Designing a minibinder for a DUF4440 domain-containing protein

The target, a DUF4440 domain-containing protein from the Terrabacteria group: MNNSVEEVREVLERYIKGTYTADIPMLESVFHIEARMTGYLGDQLLIGTPAPFIEDMGSQASMKEQGIPYQAEVRDVEVNGSVAKATVHETGFRGSAELVDHFHLLCENGEWKIISKTFTTIG

The starting binder, 64 residues long: MKLPPLGDFDFALTMRYFSLASQLAASDDPEDREGLALLERVESPEQFERAERRIRARRARRRR

The predicted pose of the binder on its target:
Amino acid sequence: MNNSVEEVREVLERYIKGTYTADIPMLESVFHIEARMTGYLGDQLLIGTPAPFIEDMGSQASMKEQGIPYQAEVRDVEVNGSVAKATVHETGFRGSAELVDHFHLLCENGEWKIISKTFTTIG
Amino acid sequence: MKLPPLGDFDFALTMRYFSLASQLAASDDPEDREGLALLERVESPEQFERAERRIRARRARRRR
């Protein structure tokens, strides 16, 4: 098994768990300091950083505390040297939303971090 | 879920709107259905913030 593939998968599993549990330090830990977060919620284009997403996750009881059946799956992990991409497919976000996230990651000083999240709602 | 036109909403406000609307859409509570209908009529940041406060207050009272 490729060690780097498993490391990248573990970063995305932390992203998923941090999202579900509203674990702010965990979510902060997966993003590079310079990370961008860009995409569509419905027809609304958003261009920015992870900070508004992380703040929103922490602003209320977590999806776990509320018993929401959020599910997410890591797909299509590909690693080339110190760069990577992967996809996360989410259902039941906040109870009803379905999203796809396309990630790019970098390995810097032995640590894999998300440098870009490009996302869209499905449906 | 489709979002209404949110023209002047910045990233953070759009995220809050989407999060709240998704929660309400997943709920069977009649007050939450009413809240979602209220959000669907929002046309400005100010209208959203008032609707958000009202909806969150209703939900908080239910938990008591």
């Amino acid at each position: 098994m490729n060690n780097s593939v498993e490391e990248v998968r573990e970063v995305l599993e932390r992203y998923i768990k941090g999202t579900y549990t509203a674990d702010i330090p965990m979510l902060e830990s997966v993003f590079h300091i310079e990370a961008r977060m860009t995409g569509y919620l419905g027809d609304q284009l958003l261009i920015g950083t992870p900070a508004p997403f992380i703040e929103d996750m922490g602003s209320q009881a977590s999806m776990k505390e509320q018993g929401i059946p959020y599910q997410a799956e890591v797909r299509d992990v590909e690693v080339n040297g110190s760069v990577a991409k992967a996809t996360v497919h989410e259902t039941g976000f906040r109870g009803s939303a379905e999203l796809v996230d396309h990630f790019h990651l970098l390995c810097e000083n032995g640590e894999w971090k998300i440098i870009s999240k490009t996302f869209t709602t499905i449906g | 879920m489709k979002l209404p036109p949110l023209g002047d909403f910045d990233f953070a406000l759009t995220m809050r709107y989407f999060s709240l609307a998704s929660q309400l859409a997943a709920s069977d509570d009649p007050e939450d259905r009413e809240g979602l209908a209220l959000l669907e009529r929002v046309e400005s940041p100010e209208q959203f913030e008032r609707a958000e406060r009202r909806i969150r207050a209703r939900r908080a009272r239910r938990r008591r």

The site spans the target's strand residues M37, L41, L46 and F93, a helix bearing P52, F53 and D56, and loops carrying Q60 and R94. The binder meets it mainly through its first helix, with F11, M15 and F18 on largely nonpolar surface and S19, S22 and Q23 making hydrogen bonds.

All structures and binding effects here are calculated estimates that only experiments could confirm. Each variant is built on the best design so far, called the working design, and compared with it.

What does S19V do in the binder's first helix? Predicted affinity falls, so serine stays. Binder S19 hydrogen-bonds to target D56 and R94, whereas the valine variant cannot be placed reliably on the target. Valine has no hydroxyl to offer these charged neighbors, which may explain the loss.

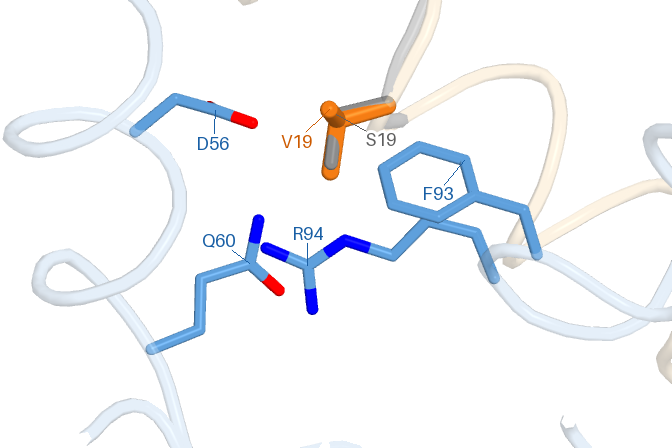
S19V is overlaid on the earlier pose, with the old side chain gray, the new one orange and target D56, Q60, F93 and R94 blue. The close-ups each come from a single predicted structure, whose polar contacts are dashed; the text follows the consensus of the predictions, so the two can differ.

How does the binder respond to L3E with F11W? Predicted binding is much weaker, and neither is kept. Binder L3, in the opening loop, rests on target L41, while binder F11 lies across target M37, L46, I47, G48 and P52. The variant has no dependable bound model. Charge beside a nonpolar residue, an oversized ring, or both could be responsible.

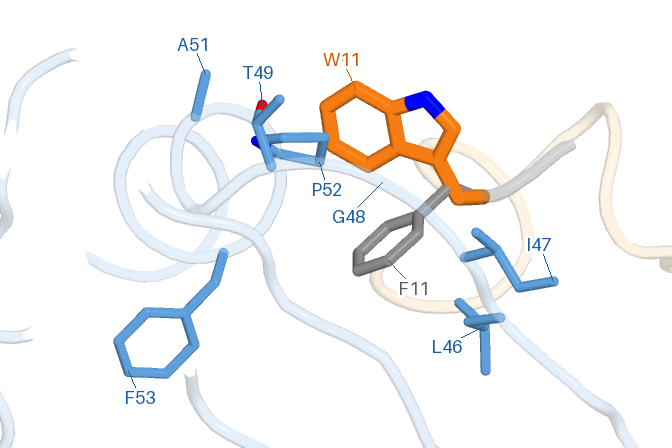
F11W is overlaid on the earlier pose near target L46, I47, G48 and P52.

What about S22M, farther along the first helix? Predicted affinity is essentially unchanged, and the working design keeps serine. Methionine preserves the backbone hydrogen bond to target S96 and also reaches target A97, but the added contact brings no evident benefit.

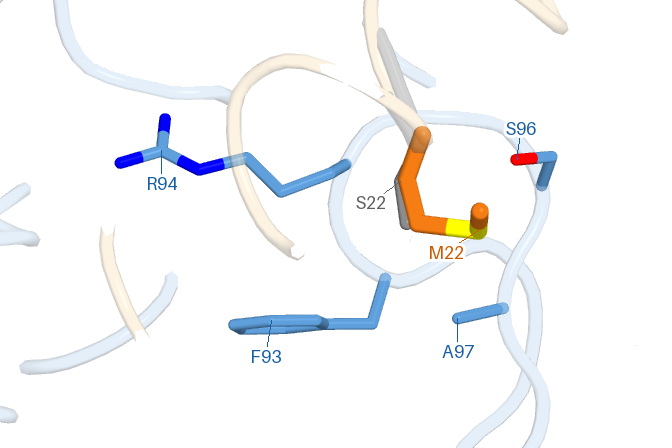
S22M is shown with target F93, R94, S96 and A97.

What happens with F18K in the same helix? It is strongly disfavored by the calculation and is dropped. Binder F18 nestles among target L41, F93, A97 and T121. The variant's placement is uncertain, but lysine would presumably sacrifice the ring's packing and bury a charge in nonpolar surroundings.

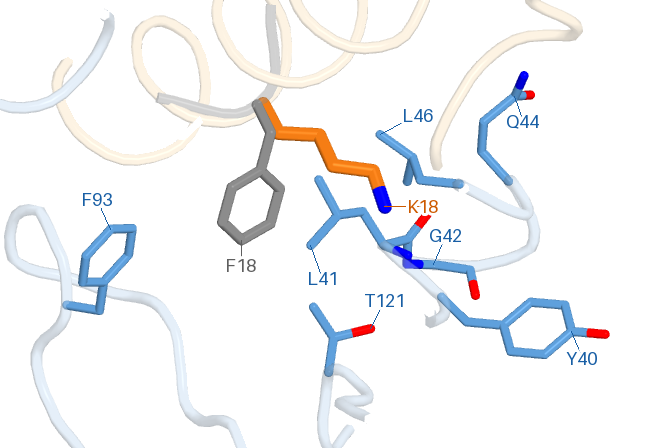
F18K is overlaid on the earlier pose near target L41, F93 and T121.

How do F11V and R16Q fare together? The pair is predicted to be harmless, but offers no gain and is not adopted. Of the old ring's target partners, valine retains only L46 and P52, while binder residue 16 just grazes target D56 in either form. Binder M15 shifts from target L41 toward L46 and P52, perhaps compensating for its smaller neighbor.

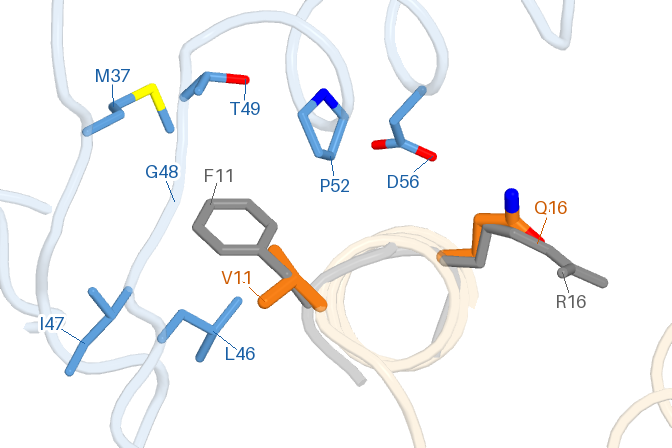
F11V and R16Q are shown with target M37, L46, P52 and D56.

What is the effect of S19P? Predicted affinity falls sharply, and serine remains. No convincing complex emerges. Proline lacks the hydroxyl suited to target D56 and R94, and it also interrupts a helix's backbone hydrogen bonding, a likely reason it fares worse than valine.

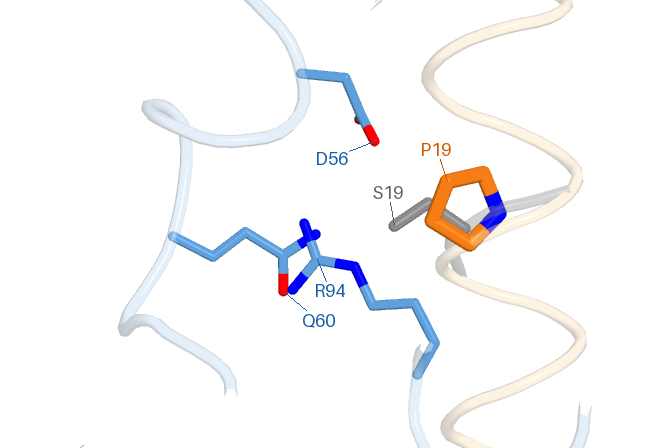
S19P is overlaid on the earlier pose near target D56, Q60 and R94.

And F11R? The predicted effect is strongly negative, so the working design stands. The calculation cannot settle on a bound arrangement. Since valine is tolerated here, at least alongside R16Q, the trouble is probably less the missing ring than a long, charged side chain against target L46 and P52.

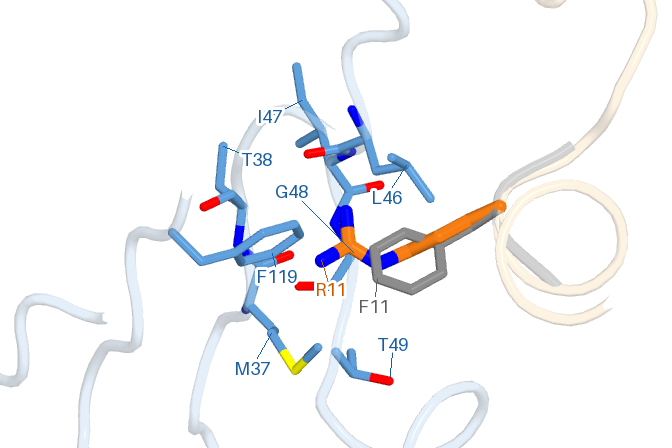
F11R is overlaid on the earlier pose near target M37, L46, I47 and G48.

What comes of M15F in the first helix with L38R in the second? Predicted binding is stronger, and both enter the working design. Binder F15 keeps methionine's contacts with target L41, F53 and D56 and adds F93, plausibly filling this aromatic patch more completely. Binder residue 38 has no lasting contact with the target before or after, which points toward F15, although this variant cannot separate the two.

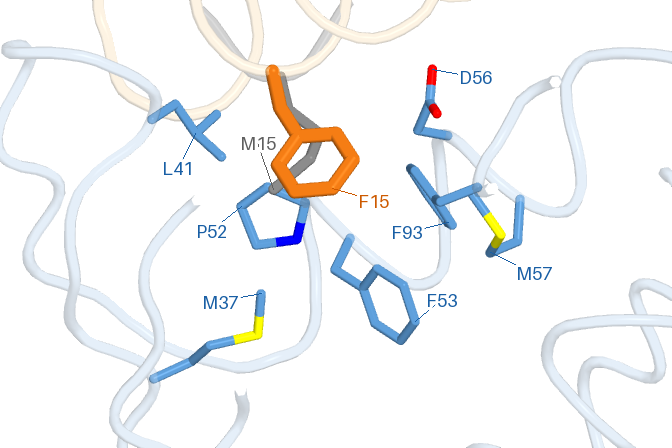
M15F is shown with target L41, F53, D56 and F93.

How does F18R with S22T turn out? The combination is predicted to be very harmful and is discarded. No trustworthy model shows what becomes of binder F18's nonpolar contacts or the backbone bond from binder S22 to target S96. Arginine is the likelier cause, since lysine at 18 is also disfavored and position 22 accepts methionine.

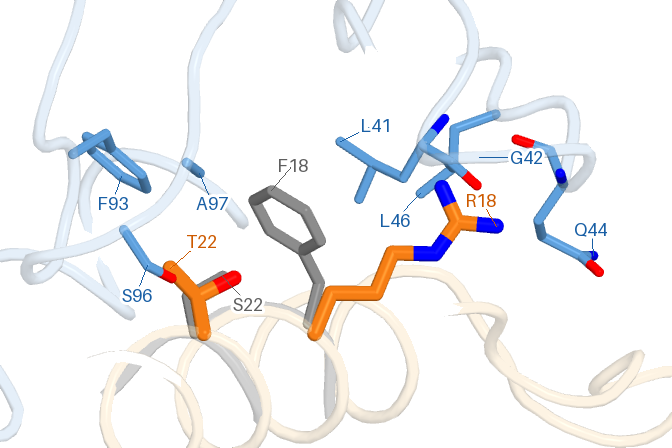
F18R and S22T are overlaid on the earlier pose near target L41, F93, S96 and A97.

What does Q23Y do late in the first helix? Predicted affinity falls steeply, and tyrosine is rejected. Binder Q23 hydrogen-bonds to target Q60 and lies against R94, while the variant has no well-defined position on the target. A bulky, rigid ring may fit poorly between these polar loop residues.

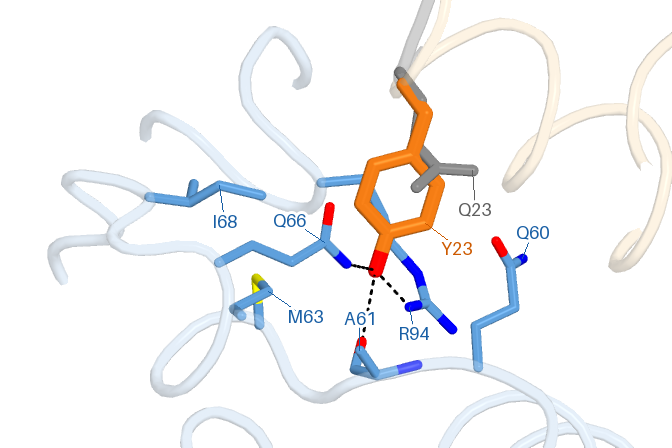
Q23Y is shown with target Q60, Q66, I68 and R94.

What about nearby A25L? It is favored by the calculation and joins the working design. Alanine scarcely reaches target S96, whereas leucine settles against it. The longer side chain probably helps by covering more surface at the edge of the site.

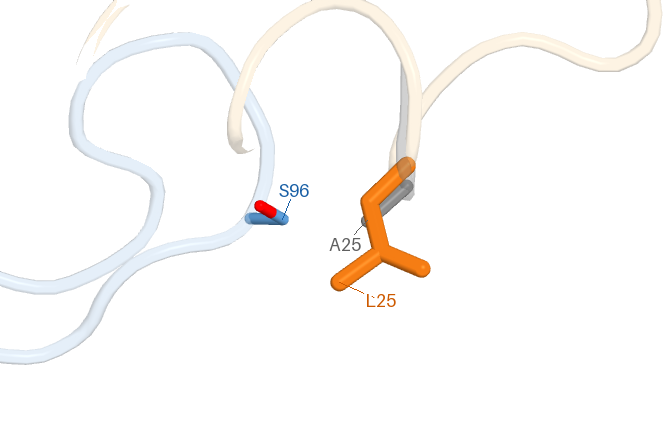
A25L is shown with target S96.

What happens when P5K accompanies F15M? Predicted binding is weaker, so binder P5 and F15 stay. Lysine loses proline's faint touch on target Q44, and methionine holds target L41, F53 and D56 but gives up F93. With binder R38 still present, this supports the value of the ring at 15, though P5K may share the blame.

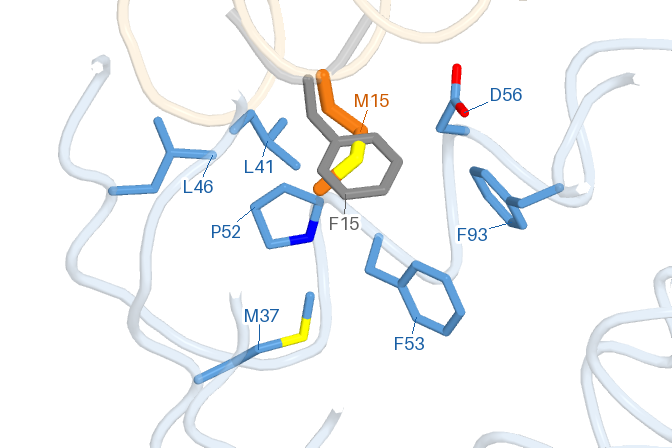
F15M is shown with target L41, F53, D56 and F93.

How do P4E and F15H fare? They are heavily disfavored by the calculation and are set aside, with no reliable complex to inspect. Binder P4 only brushes target Q44, whereas binder F15 sits among target L41, F53 and F93. Histidine is therefore the main suspect: though aromatic, it may be too polar for this patch.

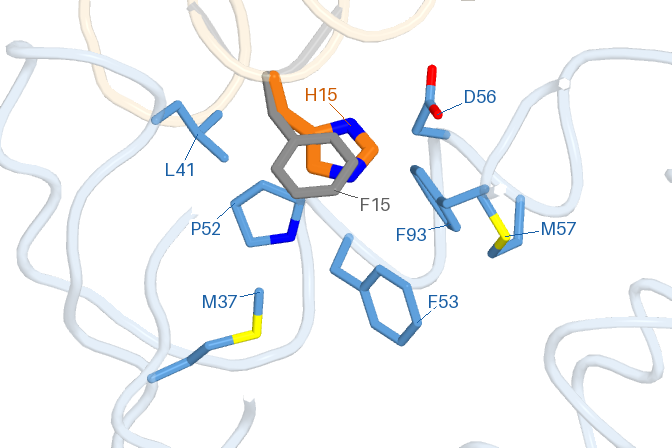
F15H is overlaid on the earlier pose near target L41, F53, D56 and F93.

What follows from T14Y with Q23E, both in the first helix? Predicted affinity rises, and the working design takes both. Where threonine touches only target L46, tyrosine also covers L41 and Q44. Glutamate trades the hydrogen bond to target Q60 for one to Q66, keeps the packing and backbone bond with target R94, and adds a salt bridge to that arginine. Broader packing, charge pairing or both could account for the gain.

Other contacts shift too. Binder P5 meets target D43, binder L6 forms a backbone hydrogen bond to target Q44, and binder F11 reaches target F119. Meanwhile binder L3 leaves target L41 and Q44, and binder F18 leaves target F93.

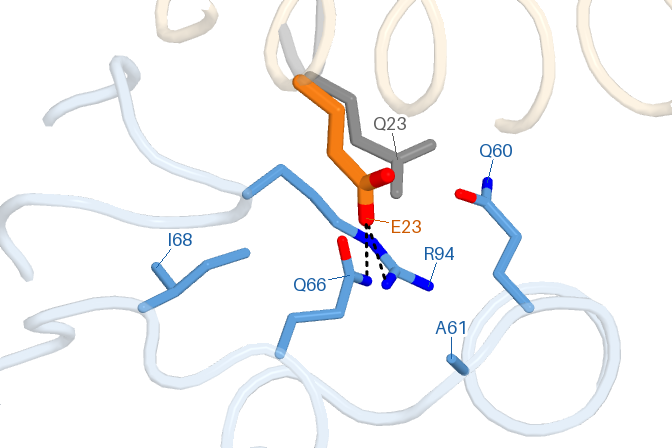
Q23E is shown with target Q60, Q66, I68 and R94.

What about A12V in the first helix with R56N in the third? Predicted binding is far weaker, and neither is retained. Valine keeps alanine's contact with target P52 and adds E55, while asparagine loses arginine's slight contact with target S59 and Q60. Amid other gains and losses, binder F11 slips off target M37 and G48. Valine's bulk may nudge the helix, but the contacts do not clearly explain so large a drop.

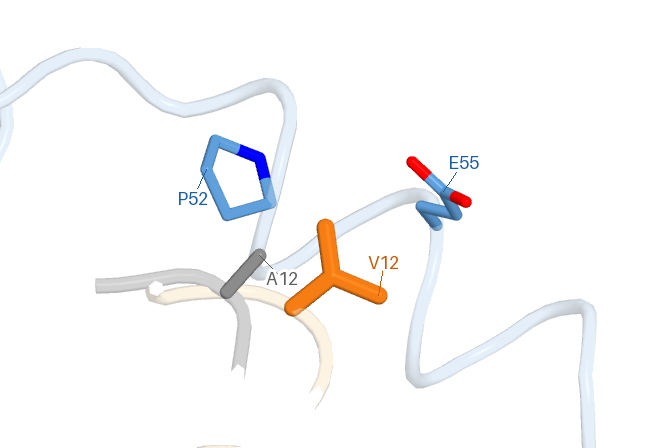
A12V is shown with target P52 and E55.

What does P5T do in the opening loop? The predicted effect is neutral, and proline stays. Threonine maintains the contact with target D43 and adds Q44, suggesting that proline's rigidity is not essential here.

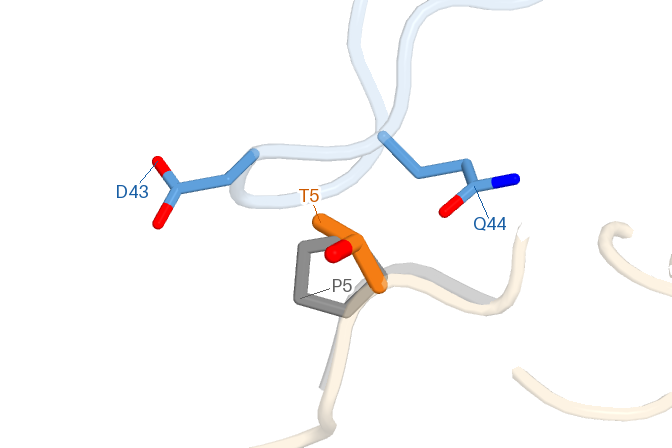
P5T is shown with target D43 and Q44.

How does the same loop take L6F with F9M? Predicted affinity falls a long way, so both are dropped. Binder residue 6 loses its backbone hydrogen bond to target Q44, and binder residue 9 its glancing contact there. Binder P5 and F11 also part from target D43 and F119, respectively, despite new contacts elsewhere. Losing a backbone bond through side-chain changes suggests that the loop has moved.

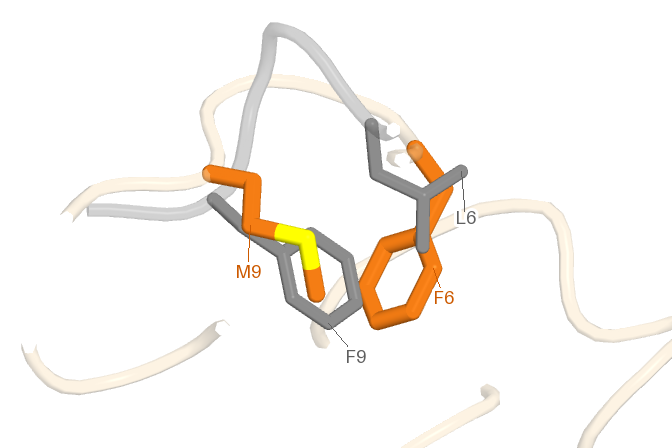
L6F and F9M are shown with the old binder overlaid on the new pose and no target residues drawn.

What happens with F11L and E23R? The pair is predicted to be very harmful, leaving the working design as it is. The bound arrangement is unresolved, but arginine would replace the salt bridge to target R94 with neighboring positive charges. That repulsion seems the likelier cause, given the earlier tolerance of valine at binder position 11, though leucine may contribute.

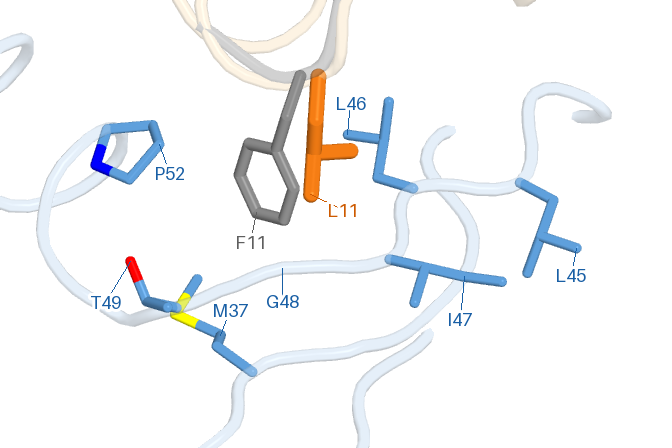
F11L is overlaid on the earlier pose near target M37, L46, I47 and P52.

The best design overall carries T14Y, M15F, Q23E, A25L and L38R: MKLPPLGDFDFALYFRYFSLASELLASDDPEDREGLARLERVESPEQFERAERRIRARRARRRR

Its predicted binding is much stronger than the starting binder's, and its interface is modelled with confidence.

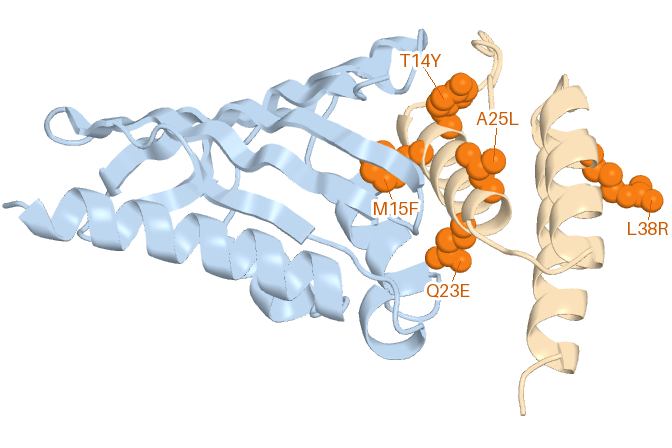
The final complex shows the target in pale blue and the binder in pale orange, with side chains changed from the start as orange spheres.

For this target, the predictions favor a binder helix with a nonpolar face built from F11, F15 and F18, covering target M37, L41, L46, P52, F53 and F93. Position 11 can accept valine in at least one setting, while position 15 appears to prefer phenylalanine. Binder Y14 extends this face toward target Q44, and binder L25 adds packing on target S96. Polar positions appear to need matching partners: a small hydrogen-bonding serine at 19 for target D56, and glutamate at 23, favored together with Y14, for target R94 and Q66.

The calculations argue against positive charge at binder positions 11 and 18 and probably 23, valine or proline at 19, and tyrosine at 23. Paired substitutions also counsel caution over tryptophan at 11, histidine at 15, changing A12 and R56 together, and disturbing the loop that holds binder L6 against target Q44.